A surface crowded with carboxylates poses a chemical problem: each one that a binder buries gives up water and needs a polar partner in return, while the nonpolar groups among them call for a close fit. Our target, the actin-binding protein cofilin, presents such a surface, and our binder is a nanobody. All structures and outcomes here are computed predictions, and none has been confirmed by experiment.

The target sequence is MSRSGVAVADESMKAFNDLKLGKKYKFVLYGLNDSKTEIIVKETSDAQDYDAFLEKLPEDDCLYAVYDFEYEIGGNEGKRSKIIFYTWSPDTAPVRAKMVYASSKDALRRALNGVSTDIQGTDFSEVAYESVLDRVSKGAGSH

The starting nanobody is EVQLVESGGGVVQPGGSLRLSCVASRITVSDYIMAWYRQTPGNQRDWLATIKRSGSTFYADSVKGRFTVSRDNAKNTVYLQMNSLRPEDTALYYCRDNRSRYWGQGTLVTVSS

Backbone model:
């Protein structure tokens, strides 16, 4: 995608590093500021419940997110984690918001080192826990 | 083990209404994001509607304005009210919590004259 001229706020990078390196947050929500010139942190959370994250996804607006997704392989000792980047762009969001968020994605995504999985979400079935688990566990040799 | 049992399906004429029920055991439905899906033969399951833990609802464009998802916490039940039914709504209907990877039996809705 093309460039939108949108900058990534220093605070947005700090929140990502706090999640990735500091393990301070389970997820970070990002959005554009009012003038659409900067990608800023909208919310951070250490809530461990994936449904708490999904509860934050609006039906009528767009956002970006990162989630530190932990899962187990084959029982009680195969814990793994993957950092997932989400582009949330539901069909019911305003067309202008969908366009601006689509064109601004690369500015944020390029700045986020260590993301293992990108997910485009337009409805909850695409971001449902089992869908995401399937995506991340197949890369780990789930056979 | 979570069990979700769909019911309320049947045969109805075009333009008619049905209310589907999804009764849960071993979970409290208000603690989960719950959703309705449907499937026609030979096709993948289509998402229709979601009710968040907060009670906020979210719909696929194909059913918005005609279908309403709701829940009754005292009965631990999620509903799908279907109005203005069309022949293309004929399908097997399922409910799910957001965490489940298993599908129940579903409840069959047939819209025909």
């Amino acid at each position: 995608m093309s460039r939108s001229g949108v900058a990534v706020a220093d605070e947005s990078m700090k929140a990502f590093n706090d999640l990735k390196l500091g393990k301070k947050y389970k997820f970070v929500l990002y959005g554009l500021n009012d003038s659409k010139t900067e990608i800023i942190v909208k919310e951070t959370s250490d809530a461990q419940d994936y449904d708490a994250f999904l509860e934050k996804l609006p039906e009528d607006d767009c956002l970006y997110a990162v989630y530190d997704f932990e899962y187990e392989i084959g029982g009680n000792e195969g814990k793994r984690s993957k950092i997932i980047f989400y582009t949330w762009s539901p069909d019911t969001a305003p067309v202008r918001a969908k366009m601006v968020y689509a064109s601004s994605k690369d500015a944020l995504r390029r700045a986020l080192n260590g993301v293992s999985t990108d997910i485009q979400g337009t409805d909850f079935s695409e971001v449902a826990y089992e869908s995401v688990l399937d995506r991340v566990s197949k890369g780990a040799g789930s056979h | 083990e979570v069990q979700l049992v769909e019911s309320g399906g049947g045969v109805v004429q075009p333009g008619g209404s049905l209310r589907l029920s999804c009764v849960a055991s071993r979970i409290t439905v208000s603690d989960y994001i719950m959703a309705w899906y449907r499937q026609t033969p030979g096709n993948q399951r289509d998402w229709l509607a979601t009710i968040k833990r907060s009670g906020s609802t979210f719909y696929a464009d194909s059913v918005k304005g005609r279908f309403t998802v709701s829940r009754d916490n005292a009965k631990n039940t999620v509903y799908l009210q279907m109005n203005s039914l069309r022949p293309e709504d004929t399908a097997l209907y399922y409910c799910r919590d957001n965490r489940s990877r298993y599908w129940g039996q579903g409840t069959l809705v047939t819209v025909s004259s």

Residues are numbered sequentially along each chain, without an antibody numbering scheme. Mutated residues always belong to the binder, and each design is built on the running best.

We begin with Tyr59 to Arg in CDR2, where the tyrosine has no persistent contact with cofilin. The predicted effect on binding is positive. The arginine finds no lasting partner either, so contacts do not explain the gain, though added positive charge may suit an acidic surface. Arg59 is carried forward.

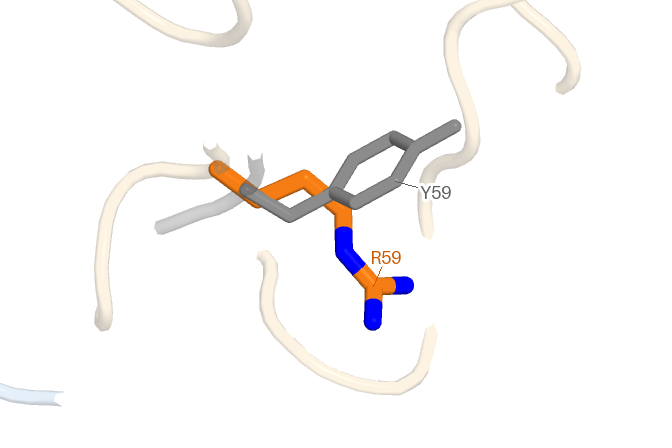
Tyr59 to Arg, with the old side chain gray and the new one orange; target residues, blue in these close-ups, are too distant to appear here. Throughout, dashed lines are the polar contacts of just the one model drawn; the text counts only contacts that most of the models share.

Next door, Phe58 to Thr replaces a ring that rests against the target's Pro58, Glu59 and Trp88. With threonine installed, the binder is expected to be far inferior. No reliable bound arrangement emerges, so there are no new contacts to read. A small polar side chain probably cannot cover this patch, and Phe58 stays.

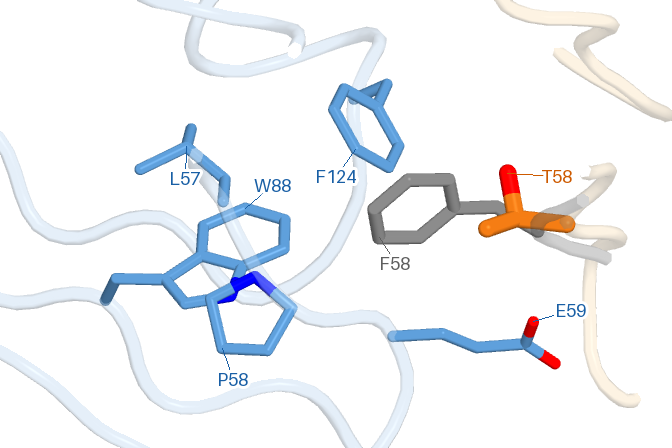
Phe58 to Thr, with target Leu57, Pro58, Glu59, Trp88 and Phe124.

Arg53 to Phe changes a CDR2 residue that forms salt bridges with cofilin's Asp49 and Glu55 and lies against Asp51. Versus the running best, this variant is predicted to bind much more weakly. Its placement on the target is uncertain, but the likely cost is leaving a cluster of carboxylates without a positive partner. Arg53 remains.

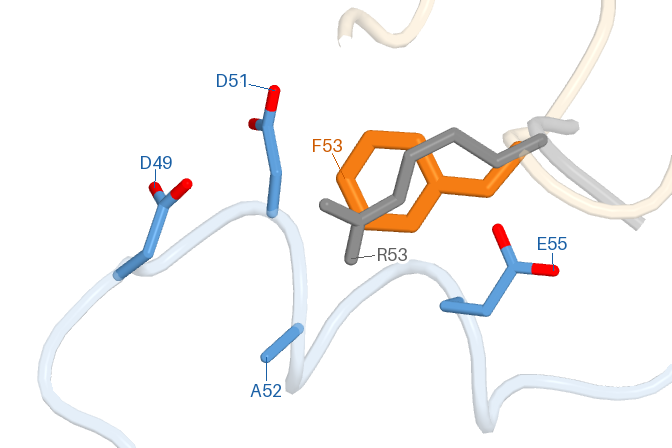
Arg53 to Phe, with target Asp49, Asp51, Ala52 and Glu55.

In CDR3, Arg99 to His alters a residue that pairs with the target's Asp49 and touches Asp51 and Tyr129. The computed effect on binding is favorable. Histidine gives up the salt bridge, hydrogen-bonds to Asp51 and still lies against Tyr129, while the binder's Asn98 gains contact with cofilin's Ala128. A polar ring may fit here better than a long, flexible cation. His99 joins the running best.

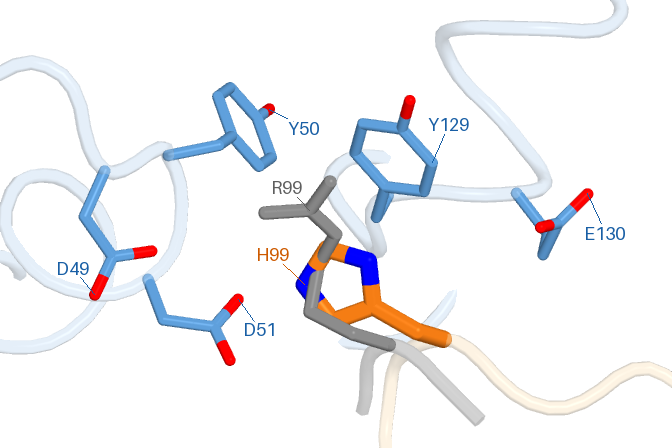
Arg99 to His, with target Asp49, Tyr50, Asp51, Tyr129 and Glu130.

Lys52 to Arg concerns a CDR2 side chain that hydrogen-bonds to the target backbone at Glu55 and Leu57. With arginine there, the modelled binder is superior. It bonds to the backbone of Leu54 and Leu57 and presses against Glu55 and Phe124. The flat guanidinium group offers several donors, which plausibly suits the carbonyls exposed at the end of this helix. Arg52 is adopted.

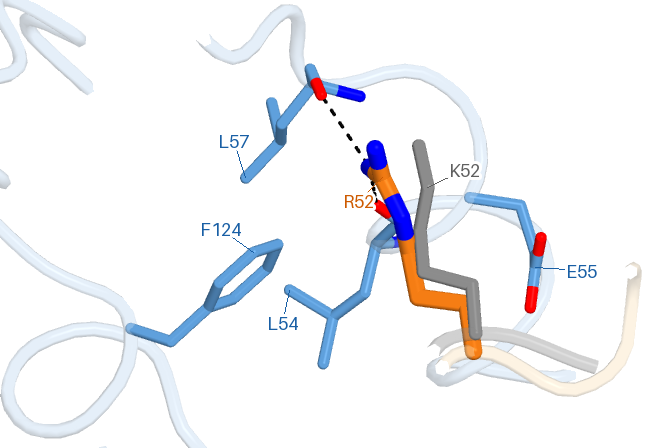
Lys52 to Arg, with target Leu54, Glu55, Leu57 and Phe124.

Arg101 to Asp reverses the charge of a CDR3 residue that makes a salt bridge with cofilin's Glu130. This variant is predicted to be much the weaker binder, and it cannot be placed on the target with confidence. Trading an attraction for a repulsion is a reasonable explanation, at least in this version of the nanobody. Arg101 stays.

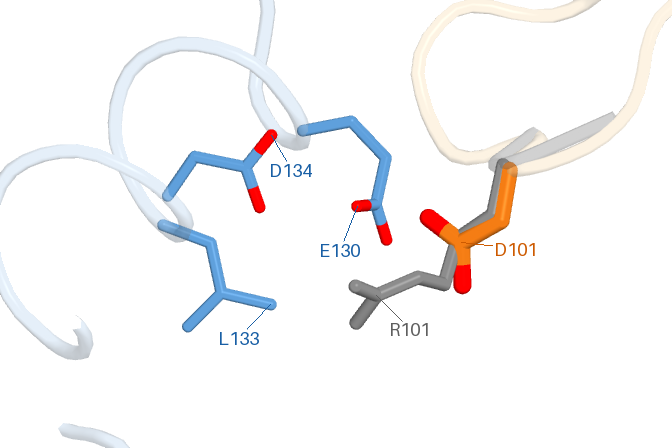
Arg101 to Asp, laid onto the earlier design's pose, with target Glu130, Leu133 and Asp134.

Arg53 to Lys revisits the arginine, which now pairs with the target's Asp49 and leans on Asp51. The predicted effect on binding is neutral. Lysine forms salt bridges with both aspartates and preserves the bond from its own backbone to Glu55. Positive charge seems to matter more than which group carries it. The running best is unchanged.

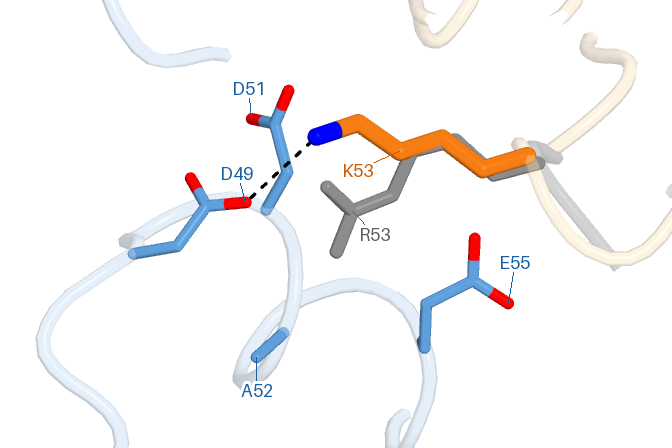
Arg53 to Lys, with target Asp49, Asp51, Ala52 and Glu55.

In CDR1, Ile33 to Val removes one carbon from a side chain nestled against cofilin's Asp51 and Leu54. With valine in place, the binder is expected to be greatly inferior. No trustworthy complex results, so we can only infer that this spot demands a close fit. Ile33 is retained.

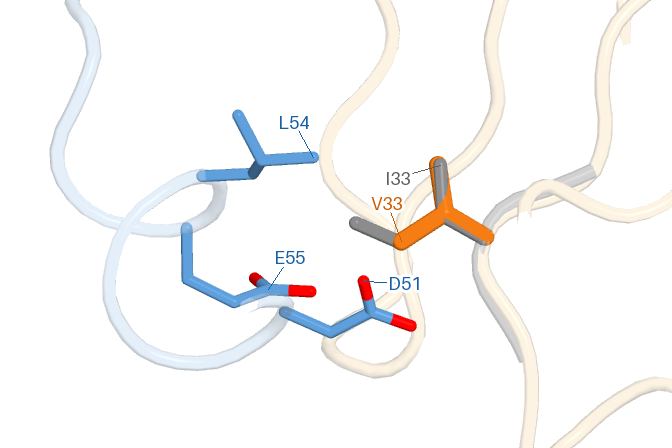
Ile33 to Val, laid onto the earlier design's pose, with target Asp51, Leu54 and Glu55.

Phe58 to Trp enlarges the ring that currently contacts the target's Glu59, Trp88, Pro90 and Phe124. Against the running best, this variant is predicted to be the stronger binder. The indole sits on Leu57, Trp88 and Phe124, and the binder's Ala35 also reaches Phe124, although some contacts elsewhere lapse. Fuller coverage of the hydrophobic patch is the likely benefit. Trp58 goes forward.

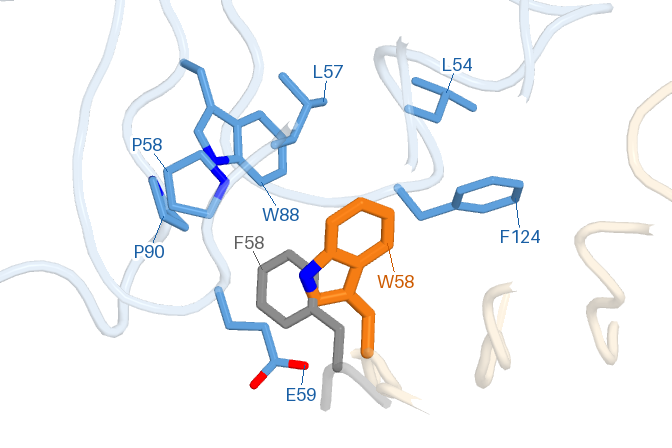
Phe58 to Trp, with target Leu54, Leu57, Pro58, Glu59, Trp88, Pro90 and Phe124.

Arg52 to Leu replaces a side chain now bonded to the target backbone at Leu54, Glu55 and Leu57 and paired with Glu59. The modelled effect on binding is strongly negative. Leucine merely touches Glu55, and the binder's Asn98 loses its packing against cofilin's Phe124 and Tyr129. With neither side-chain donors nor charge, leucine presumably leaves the carbonyls unsatisfied. Arg52 stays.

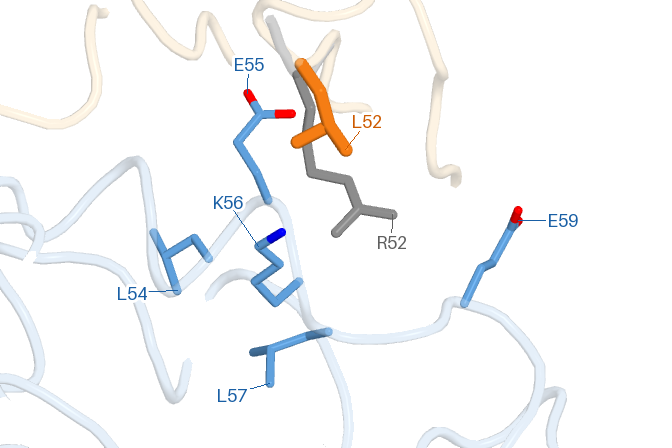
Arg52 to Leu, with target Leu54, Glu55, Lys56, Leu57 and Glu59.

Ser100 to Asp changes a CDR3 residue that only grazes the target's Glu130. With aspartate installed, the binder is predicted to be equivalent. The new side chain has no consistent contact with cofilin, which probably explains why its charge is tolerated. Ser100 remains.

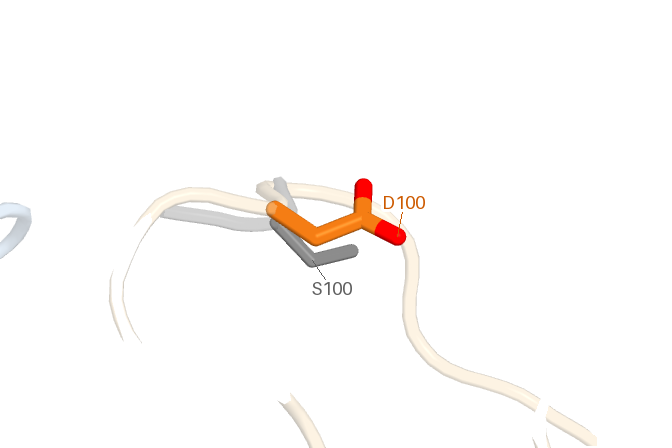
Ser100 to Asp, with no target residue near enough to draw.

His99 to Tyr exchanges the ring that lies against cofilin's Asp51 and Tyr129. Versus the running best, this variant is expected to bind about equally well. Tyrosine keeps both neighbors, adds Tyr50, and hydrogen-bonds to Asp51 and the nearby backbone, while the binder's Asn98 loses packing on Asp51. Either polar ring appears to serve, and extra contacts need not bring a gain. His99 stays.

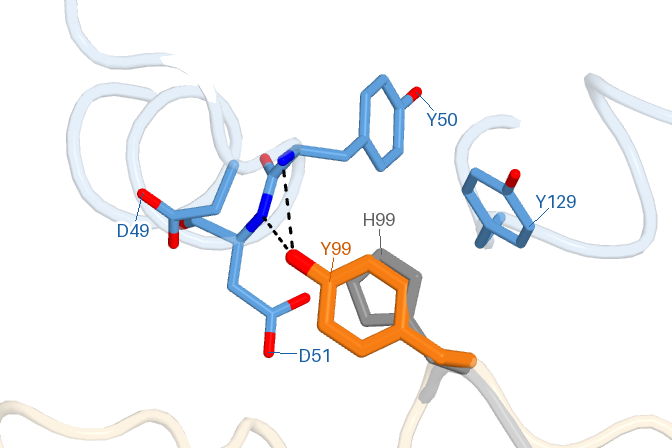
His99 to Tyr, with target Asp49, Tyr50, Asp51 and Tyr129.

Ile33 to Met returns to the isoleucine, now touching the target's Asp51, Leu54 and Phe124. The predicted effect on binding is sharply negative. Methionine keeps those neighbors, reaches Glu55 and bonds through its backbone to Asp51, so the contacts alone do not explain the loss. A flexible chain may fill the space less well than a branched one. Ile33 is kept.

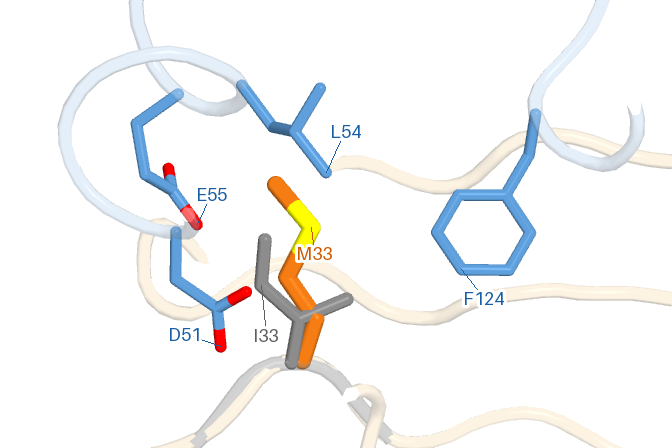
Ile33 to Met, with target Asp51, Leu54, Glu55 and Phe124.

Ile33 to Thr puts a smaller, polar branch at that same junction of Asp51, Leu54 and Phe124. With threonine there, the modelled binder is far inferior. It still touches Leu54 and Phe124 but trades packing on Asp51 for a backbone hydrogen bond, and the binder's Arg53 loses its salt bridge to cofilin's Glu55. Together with valine and methionine, this suggests that size and shape both matter. Ile33 remains.

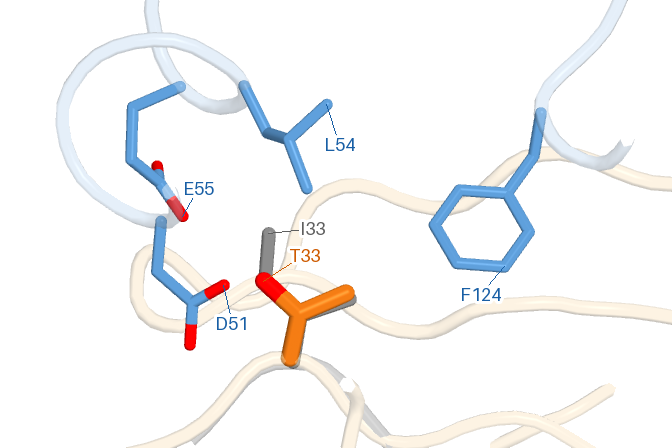
Ile33 to Thr, with target Asp51, Leu54, Glu55 and Phe124.

The next design combines Arg53 to Lys, Trp58 to Met and Arg101 to Asp. Beforehand, Arg53 pairs with the target's Asp49 and Glu55, Trp58 covers Leu57, Trp88 and Phe124, and Arg101 only brushes Leu133. Versus the running best, this variant is predicted to be the stronger binder. Lys53 pairs with Asp49 and Asp51, Met58 rests on Leu57, Glu59 and Trp88, and Asp101 sits against Glu130 despite their like charges.

No single mutation can take the credit, and the contacts do not readily explain the gain. Asp101 may be tolerable now because Arg101 had already lost its salt bridge, a reminder that a mutation's effect depends on its background. All three are carried forward.

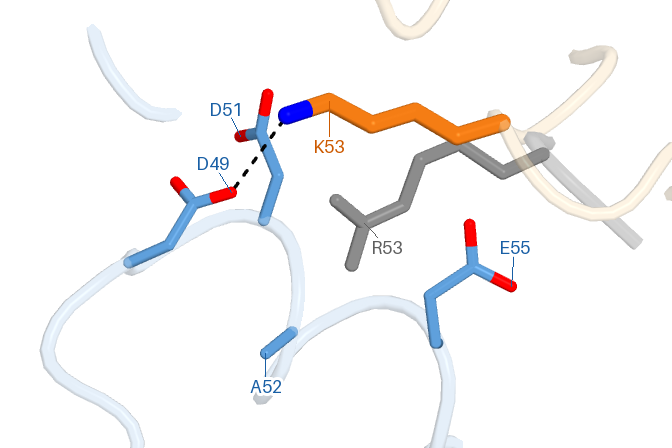
Arg53 to Lys, with target Asp49, Asp51, Ala52 and Glu55.

His99 to Lys replaces the ring that hydrogen-bonds to cofilin's Asp51 and touches Tyr129. The computed effect on binding is negative. Lysine keeps Tyr129 but swaps the Asp51 bond for a salt bridge with Asp49, and the binder's Ala35 and Asn98 both lose contact with the target's Phe124. As with arginine here, reaching for Asp49 seems less useful than placing a ring beside Asp51. His99 stays.

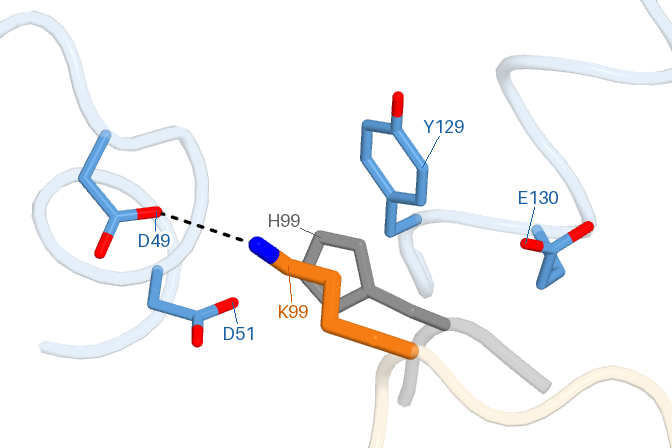
His99 to Lys, with target Asp49, Asp51, Tyr129 and Glu130.

The best design overall is therefore the one from the triple mutation, carrying Arg52, Lys53, Met58, Arg59, His99 and Asp101. Its interface is modelled with confidence, and it is predicted to bind far better than the starting nanobody.

Its sequence is EVQLVESGGGVVQPGGSLRLSCVASRITVSDYIMAWYRQTPGNQRDWLATIRKSGSTMRADSVKGRFTVSRDNAKNTVYLQMNSLRPEDTALYYCRDNHSDYWGQGTLVTVSS

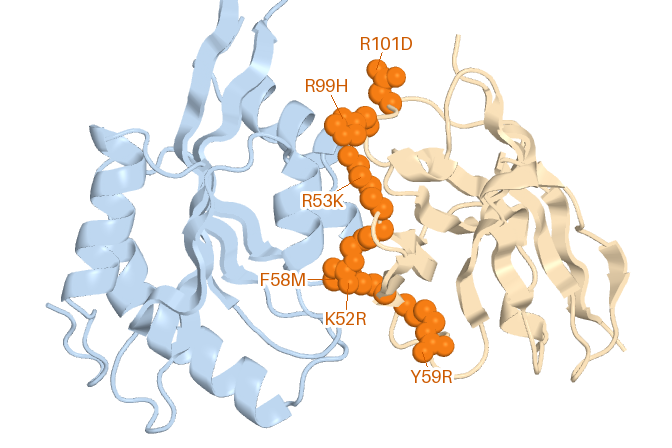
The final complex, with cofilin pale blue, the nanobody pale orange and side chains that differ from the start as orange spheres.

The predictions favor a binder that matches cofilin patch by patch. They call for isoleucine at binder position 33, against the target's Leu54 and Phe124, and a large nonpolar side chain at 58, over Trp88. They prefer arginine at 52 for the backbone carbonyls around Leu54 to Leu57, a cation at 53 for Asp49, and a polar ring at 99 between Asp51 and Tyr129. Arginine at 59 is also favored, for less clear reasons.

They disfavor valine, methionine or threonine at 33, a small polar residue at 58, hydrophobic replacements at 52 or 53, and long cations at 99. An acid is tolerated at 100, but at 101 it is a risk that depends on the rest of the design.